# Nanobody substitutions against a DUF6894 domain-containing protein

The target was a DUF6894 domain-containing protein from Methylobacteriaceae.

Target sequence: MPRYFFDTHDGEFHRDDEGSEQADFEAARKEAMIFLPEVARWEIPKDGDHRSFSVFVRDESGAIVYTGTLTYSGLRLTSAG

Starting nanobody, numbered sequentially along the chain: DVQLVESGGGLVQAGGSLRLSCAASGFTITKYNMYWGRQAPGKGREWVSGILLPAGRPAYAKSVKGRFTISRDNAKNTLYLQMNNLKPEDTALYYCARSKYYDDDKTYWGQGTQVTVSS

Structure prediction before any mutation:
């Protein structure tokens, strides 16, 4: 099975040195799509009302073949003052 | 059979360190999100750290970030939690868990290992 690598960026970069075997590109894409909400679940409650999380899927040649981004923006609704 | 067996807990003084292990059998840990959780007496369970698939990305609760390090040894099928600069509020039963949303798998929990941090 092909091996894909899932690097992430959420204000800091995390390189996936191990990779994982995926049946094909569509399988790797689905894994990336499921992964982003899980990262957000851990990171959004900590600080700030604006967070952005990106995944970059690399194939064995090192080429980026897919990217996804999840963005959260929150706003407290209060009267001015 | 799926089994998660935690070890490495004990009594330690504040400022000390412990390394927890979770030996997994019946499945391959690289196929699941793997987590550490804890439950202090009289309190609800809380998530402490995880390794998130497929990237193998570590995640930490705010209260432990910078002090705890999650890791795994894929050849030994074992998950670790290195706990440094321990505080009395870290006292809890620590357990590992596996999960994978995509396969509709239920979260599977280990029995836990007790960590007690004295002042």
């Amino acid at each position: 099975m092909p091996r894909y690598f899932f690097d992430t960026h959420d204000g800091e970069f995390h390189r996936d040195d191990e990779g994982s075997e995926q049946a094909d590109f569509e399988a790797a894409r689905k894994e990336a799509m499921i992964f982003l909400p899980e990262v957000a679940r851990w990171e959004i409650p900590k600080d700030g009302d604006h967070r952005s999380f990106s995944v970059f899927v690399r194939d064995e040649s090192g080429a980026i073949v897919y990217t996804g981004t999840l963005t959260y923006s929150g706003l407290r609704l209060t009267s001015a003052g | 059979d799926v089994q998660l067996v935690e070890s490495g807990g004990g009594l330690v003084q504040a400022g000390g360190s412990l390394r927890l292990s979770c030996a997994a059998s019946g499945f391959t840990i690289t196929k699941y999100n793997m987590y550490w959780g804890r439950q202090a007496p009289g309190k609800g369970r809380e998530w402490v750290s995880g390794i998130l698939l497929p990237a193998g990305r570590p995640a930490y609760a705010k209260s432990v970030k910078g002090r705890f390090t999650i890791s795994r040894d894929n050849a030994k099928n074992t998950l670790y939690l290195q706990m440094n600069n321990l505080k009395p509020e870290d006292t809890a039963l620590y357990y590992c868990a596996r999960s994978k949303y995509y396969d509709d798998d239920k979260t599977y929990w280990g029995q836990g290992t007790q960590v007690t941090v004295s002042s």

All structures and effects on binding were computational predictions, not measurements.

## Y35D and L52F

With Y35D and L52F, the binder was predicted to bind less avidly than the starting design, which remained the template. Binder Tyr35, in CDR1, had hydrogen-bonded to target Glu38 and rested against Trp42, while binder Leu52, in CDR2, had nestled among the target's helical Phe35, Glu38, Val39 and Trp42. The mutant could not be placed reliably, but an aspartate near target Glu38 may have been repelled.

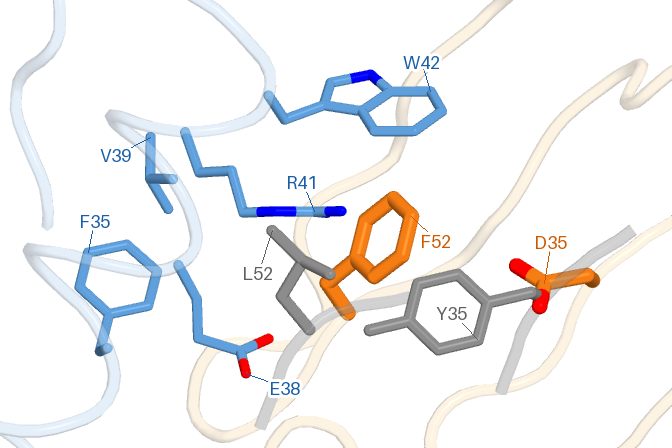
L52F and Y35D near target Phe35, Glu38 and Trp42, with old side chains gray, new ones orange and target residues blue. The close-ups each come from a single predicted structure, whose polar contacts are dashed; some don't hold up in repeat predictions, and the text doesn't count them.

## Y35F and L52E

Checked in silico, Y35F with L52E looked like a downgrade. No dependable pose emerged. Phenylalanine lacked the hydroxyl for bonding to target Glu38, and glutamate brought charge to a largely nonpolar patch, so either could have been responsible.

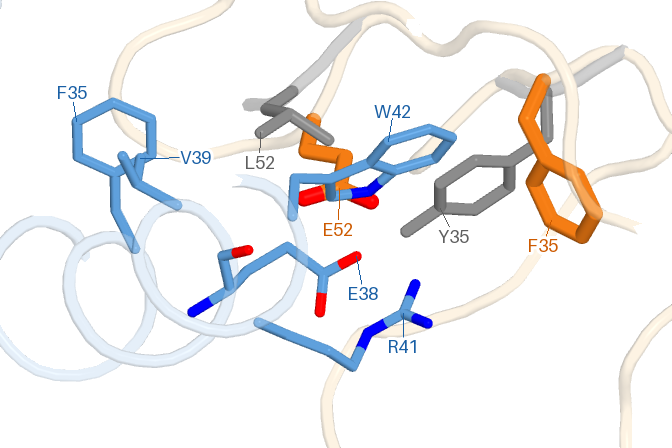
L52E and Y35F overlaid on the template's pose, near target Phe35, Glu38 and Trp42.

## P54L and R57N

If P54L and R57N were made in CDR2, the binder was expected to bind worse. Its Pro54 had lain against target Phe6, Glu31 and Phe35, and its Arg57 had formed salt bridges with target Asp10 and Glu43. The mutant's placement was uncertain, though losing the rigid ring or the long, charged side chain could plausibly have hurt.

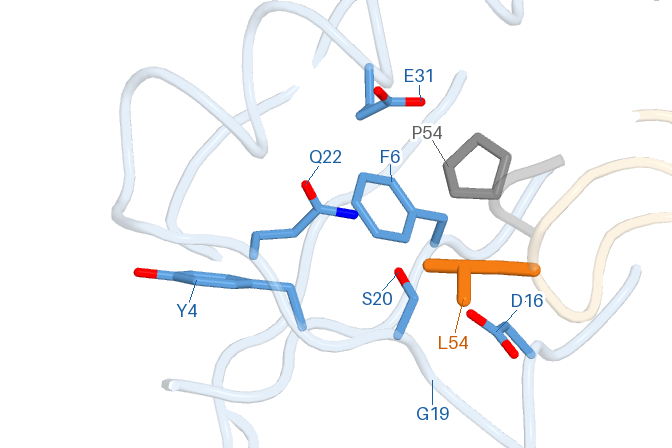
P54L overlaid on the template's pose, near target Phe6, Gln22 and Glu31.

## L53Y and P58L

L53Y with P58L, both in CDR2, appeared highly beneficial to predicted binding, and this mutant became the template. Binder Leu53 had only grazed target Phe35, whereas tyrosine hydrogen-bonded to target Gln22 and leaned on Glu31. Binder Pro58 had brushed target His14, and its replacement made no lasting contact. A ring tipped with a hydroxyl probably suited the polar patch, although removing proline may also have helped the loop settle.

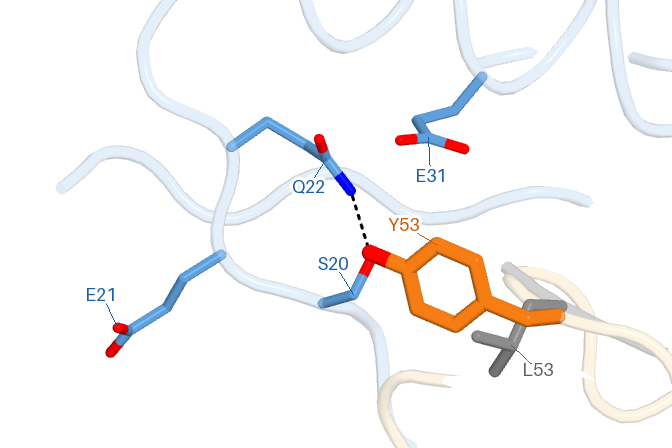
L53Y beside target Gln22 and Glu31.

## R57W and K106R

With R57W and K106R, the binder was predicted to bind more avidly, and both were carried forward. In the template, binder Arg57 had paired with target Asp10 and touched Phe35 and Val39. Tryptophan hydrogen-bonded to that aspartate and covered target Phe35, Val39, Trp42 and Glu43, although binder Leu52 lost contact with target Trp42. CDR3 position 106 had no stable partner before or after, so aromatic packing was the likelier explanation, though it was not tested alone.

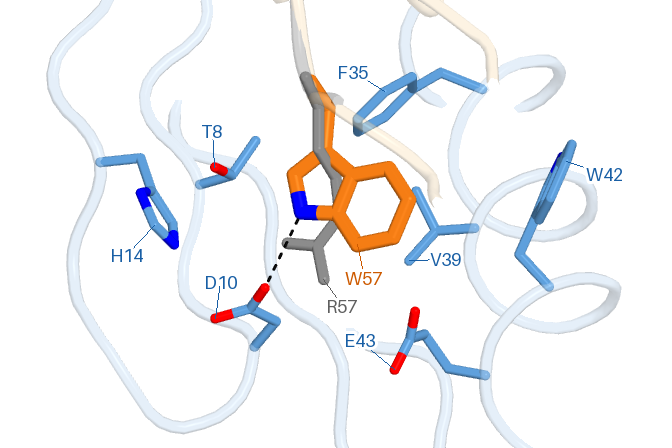
R57W among target Asp10, Phe35, Val39, Trp42 and Glu43.

## A59F and Y102F

In silico, A59F with Y102F looked like a wash, and the template was kept. CDR2 position 59 met target Trp42 with either side chain, while the CDR3 ring at 102 moved from target Ile34 to Glu38 and Arg41. Binder Tyr35 switched its hydrogen bond from target Glu38 to Trp42, and binder Leu52 and Pro54 lost some packing. Gains and losses may have cancelled.

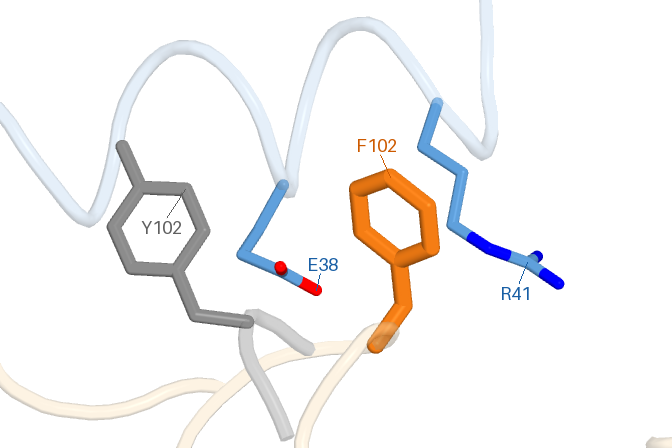
Y102F near target Glu38 and Arg41, with the template overlaid on the mutant's pose.

## L52Y and Y101F

If L52Y and Y101F were made, the binder was expected to bind far worse. Its new Tyr52 hydrogen-bonded to target Trp42 but gave up leucine's contacts with target Phe35 and Val39. In CDR3, Phe101 only skimmed target Ile34, where tyrosine had packed. Binder Tyr35 also lost its contacts, suggesting that the larger ring at 52 may have crowded it.

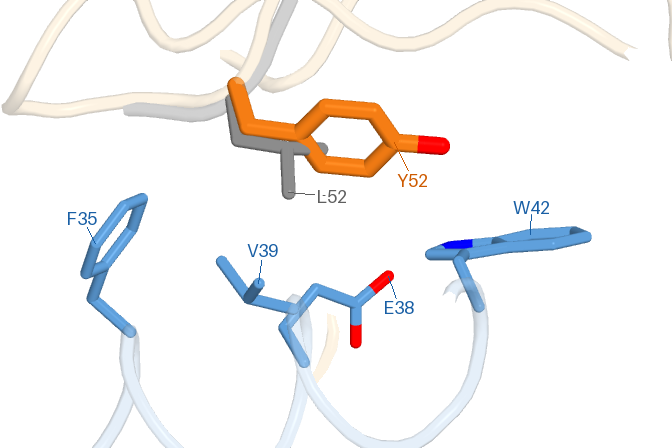
L52Y beside target Phe35, Glu38, Val39 and Trp42.

## Y35H and L52M

Y35H with L52M appeared strongly detrimental to modelled binding. Histidine lost the hydrogen bond to target Glu38 and scarcely reached Trp42, while methionine traded target Val39 for Trp42. Binder Pro54 and Ala59 also lost packing. A new hydrogen bond from binder Asn33 to target Glu38 apparently did not compensate.

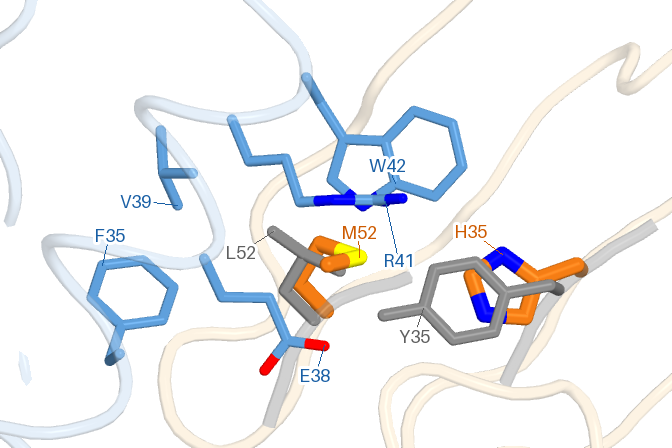
L52M and Y35H near target Glu38, Val39 and Trp42.

## Y53N and P54N

With Y53N and P54N, the binder was predicted to bind much less avidly. Its position on the target was unresolved. The small, polar asparagines probably could not replace tyrosine's reach to target Gln22 or proline's fit against target Phe6 and Phe35.

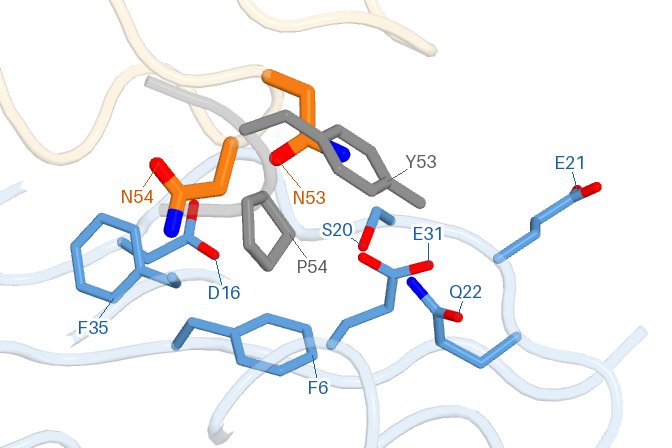
P54N and Y53N overlaid on the template's pose, near target Phe6, Gln22, Glu31 and Phe35.

## Y35N and Y101K

Checked computationally, Y35N with Y101K looked like a major downgrade. Asparagine kept neither of tyrosine's contacts with target Glu38 and Trp42, and lysine exchanged packing on target Ile34 for a salt bridge with Glu31. That charge pair and extra contacts from binder Trp57 seemed insufficient to offset the lost aromatic contacts.

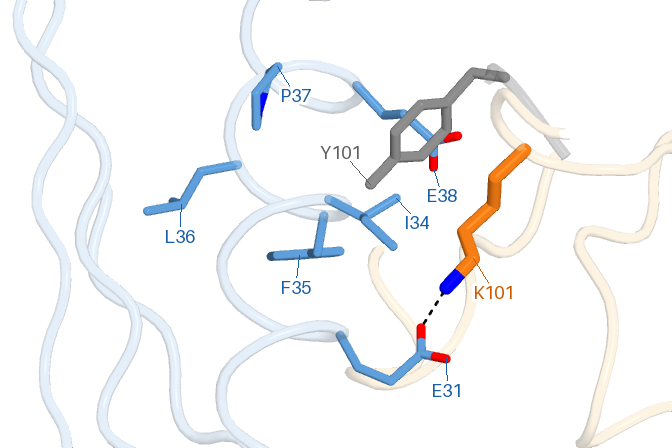
Y101K near target Glu31, Ile34 and Glu38.

## Y53R and W57R

If Y53R and W57R were made, far worse binding was expected. Binder Arg53 formed a salt bridge with target Glu31, and binder Arg57 did so with target Asp10 and Glu43, but the hydrogen bond to target Gln22 vanished. Matching the target's acidic residues may not have repaid the cost of stripping water from the charges.

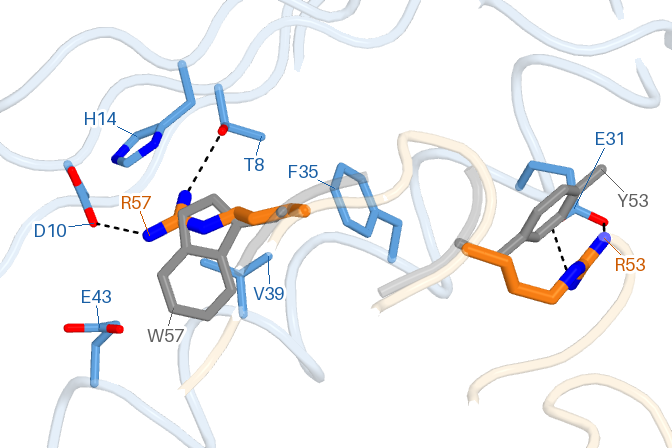
W57R and Y53R near target Asp10, Glu31 and Glu43.

## P54M and Y101M

P54M with Y101M appeared very harmful to predicted binding. Flexible chains replaced the proline against target Phe6 and Phe35 and the tyrosine against target Ile34. The rings' defined shapes may have mattered, but there was no trustworthy pose to show this.

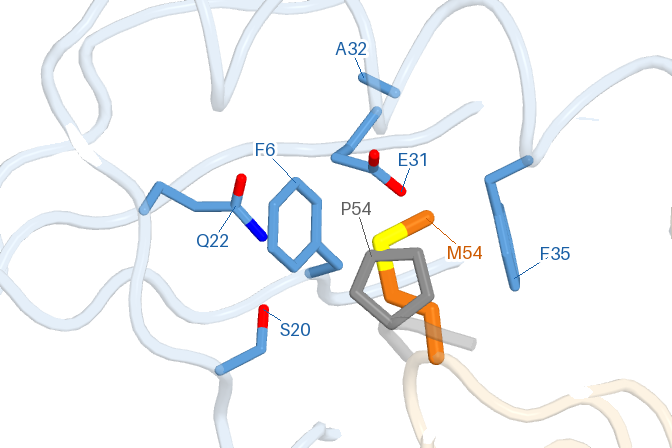
P54M near target Phe6, Glu31 and Phe35.

## L52N and Y53L

With L52N and Y53L, the binder was computed to bind far less avidly. It found no clear placement. Asparagine was probably too polar for target Phe35 and Val39, and leucine could not reproduce tyrosine's hydrogen bond to target Gln22.

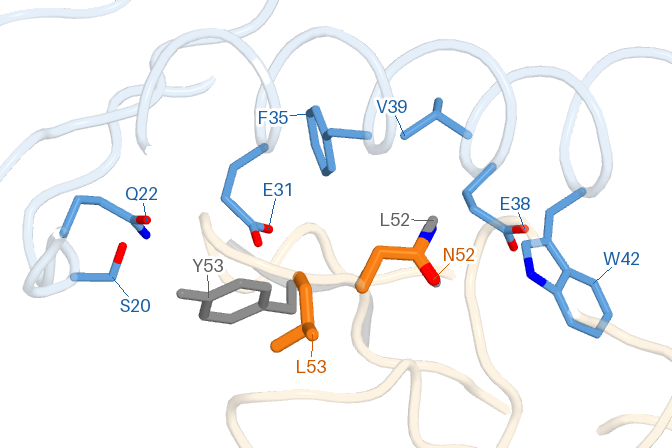
L52N and Y53L near target Gln22, Glu31, Phe35 and Val39.

## T30I and Y35M

In silico, the CDR1 pair T30I and Y35M looked like a steep downgrade. Isoleucine just grazed target Glu18, where threonine had made no consistent contact. Methionine still lay against target Trp42 but lost the hydrogen bond to Glu38. Since binder Leu52 and Trp57 gained contacts, that missing bond was a plausible cause, though T30I could not be excluded.

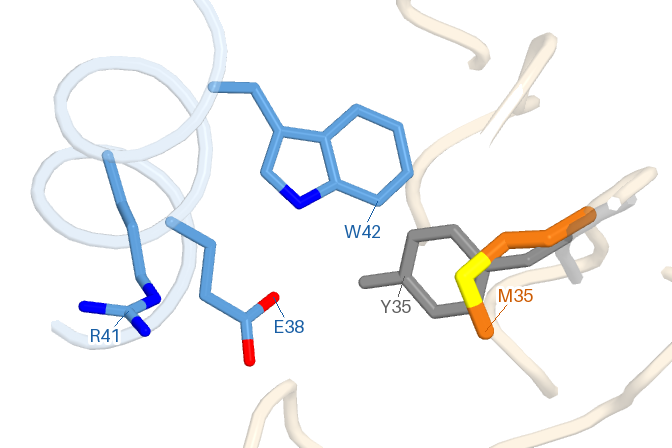
Y35M beside target Glu38, Arg41 and Trp42.

## Y35R and A55E

If Y35R and A55E were made, the binder was expected to bind much worse. In CDR2, Ala55 had sat against target Phe6 and Phe35, an unpromising place for a carboxylate, particularly with target Asp16 nearby. Arginine may also have fitted poorly in tyrosine's place, but the mutant's pose was too uncertain to tell.

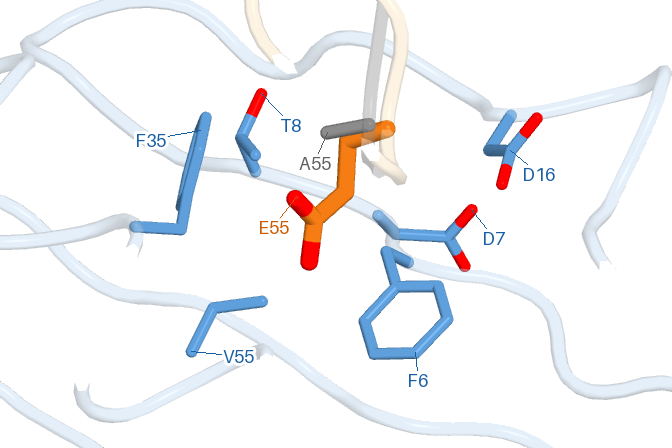
A55E overlaid on the template's pose, near target Phe6, Asp16 and Phe35.

## Y53T and A55F

Y53T with A55F appeared severely detrimental to computed binding. Threonine hydrogen-bonded to target Glu31 instead of Gln22, phenylalanine added packing on target Thr8 and Asp16, and binder Lys100 gained a salt bridge with target Glu31. These contacts did not readily explain so large a decline, though losing the ring at 53 or crowding at 55 may have contributed.

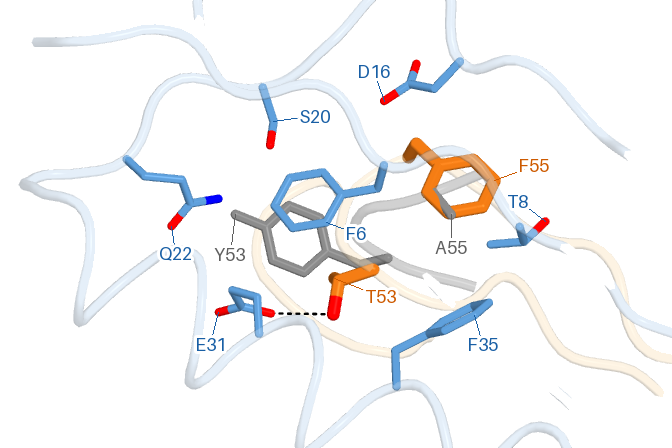
A55F and Y53T near target Phe6, Asp16, Gln22 and Glu31.

## W57Y and K100L

With W57Y and K100L, the binder was predicted to bind more avidly, and this mutant became the template. Tyrosine kept a hydrogen bond to target Asp10 and packing on Phe35 and Val39, but lay toward target Thr8 and His14 rather than Trp42 and Glu43. It may have fitted better along those strand residues. Neither side chain at CDR3 position 100 engaged the target consistently, although an indirect contribution remained possible.

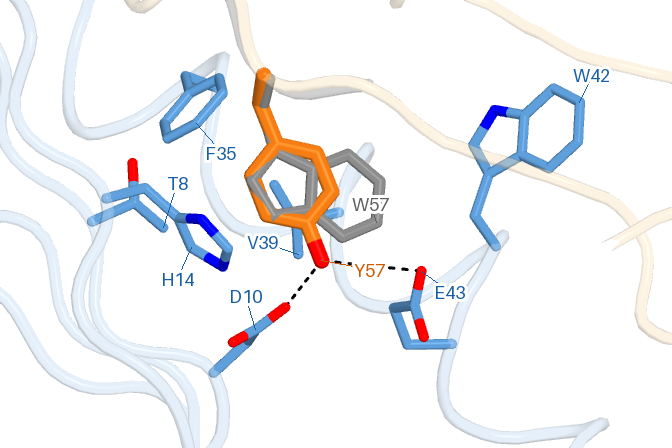
W57Y among target Thr8, Asp10, His14, Phe35 and Val39.

## L52W and Y57R

Checked in silico, L52W with Y57R looked like a large downgrade and was not kept. No reliable pose was obtained. Arginine at 57 had been accommodated in earlier complexes, so suspicion fell more on the bulky tryptophan, where leucine had fitted against target Phe35, Glu38 and Val39.

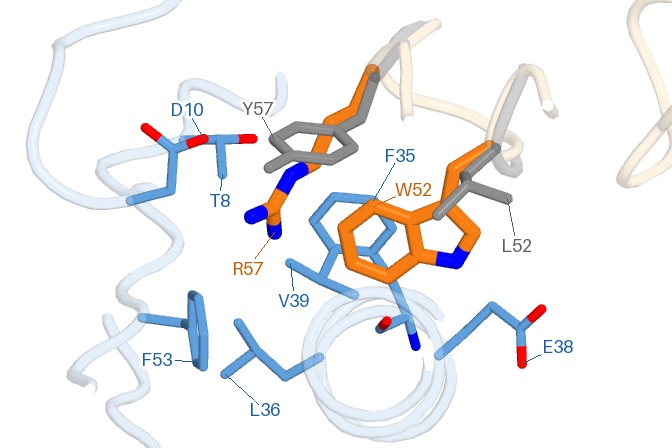
Y57R and L52W overlaid on the template's pose, near target Asp10, Phe35, Glu38 and Val39.

## L53Y, R57Y, P58L, K100L and K106R together

The best design carried these five substitutions. It was predicted to bind far better than the starting nanobody, with a confidently modelled interface.

Final sequence: DVQLVESGGGLVQAGGSLRLSCAASGFTITKYNMYWGRQAPGKGREWVSGILYPAGYLAYAKSVKGRFTISRDNAKNTLYLQMNNLKPEDTALYYCARSLYYDDDRTYWGQGTQVTVSS

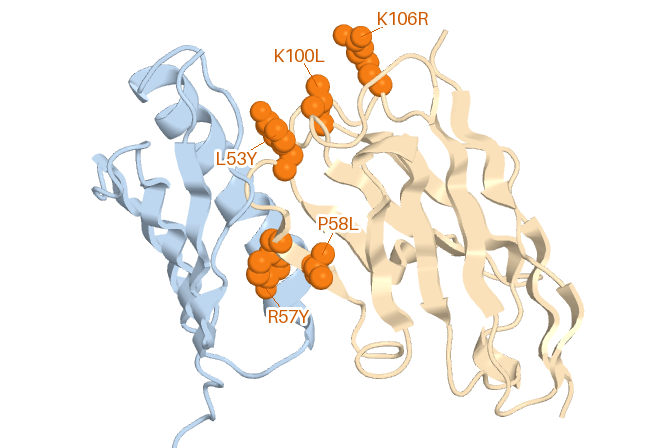
The final complex, with the target pale blue, the binder pale orange and side chains that differ from the start as orange spheres.

The predictions favored an interface carried by CDR2, with aromatic side chains that could also hydrogen-bond: binder Tyr53 to target Gln22, and binder Tyr57 to target Asp10, where tryptophan also served. Alongside them, compact nonpolar residues at binder Leu52, Pro54 and Ala55 covered the patch around target Phe6, Phe35 and Val39. Binder Tyr35 linked target Glu38 and Trp42, while binder Tyr101 and Tyr102 covered target Ile34. The untested framework residues Trp47 and Arg72 met target Trp42 and Glu18, respectively.

The predictions disfavored every mutant that replaced binder Tyr35, Leu52, Tyr53, Pro54, Ala55 or Tyr101, although paired substitutions left individual blame uncertain. They argued against adding bulk or polarity at 52, 54 and 55, and against trading the interface's aromatic rings for salt bridges, even on this acidic surface.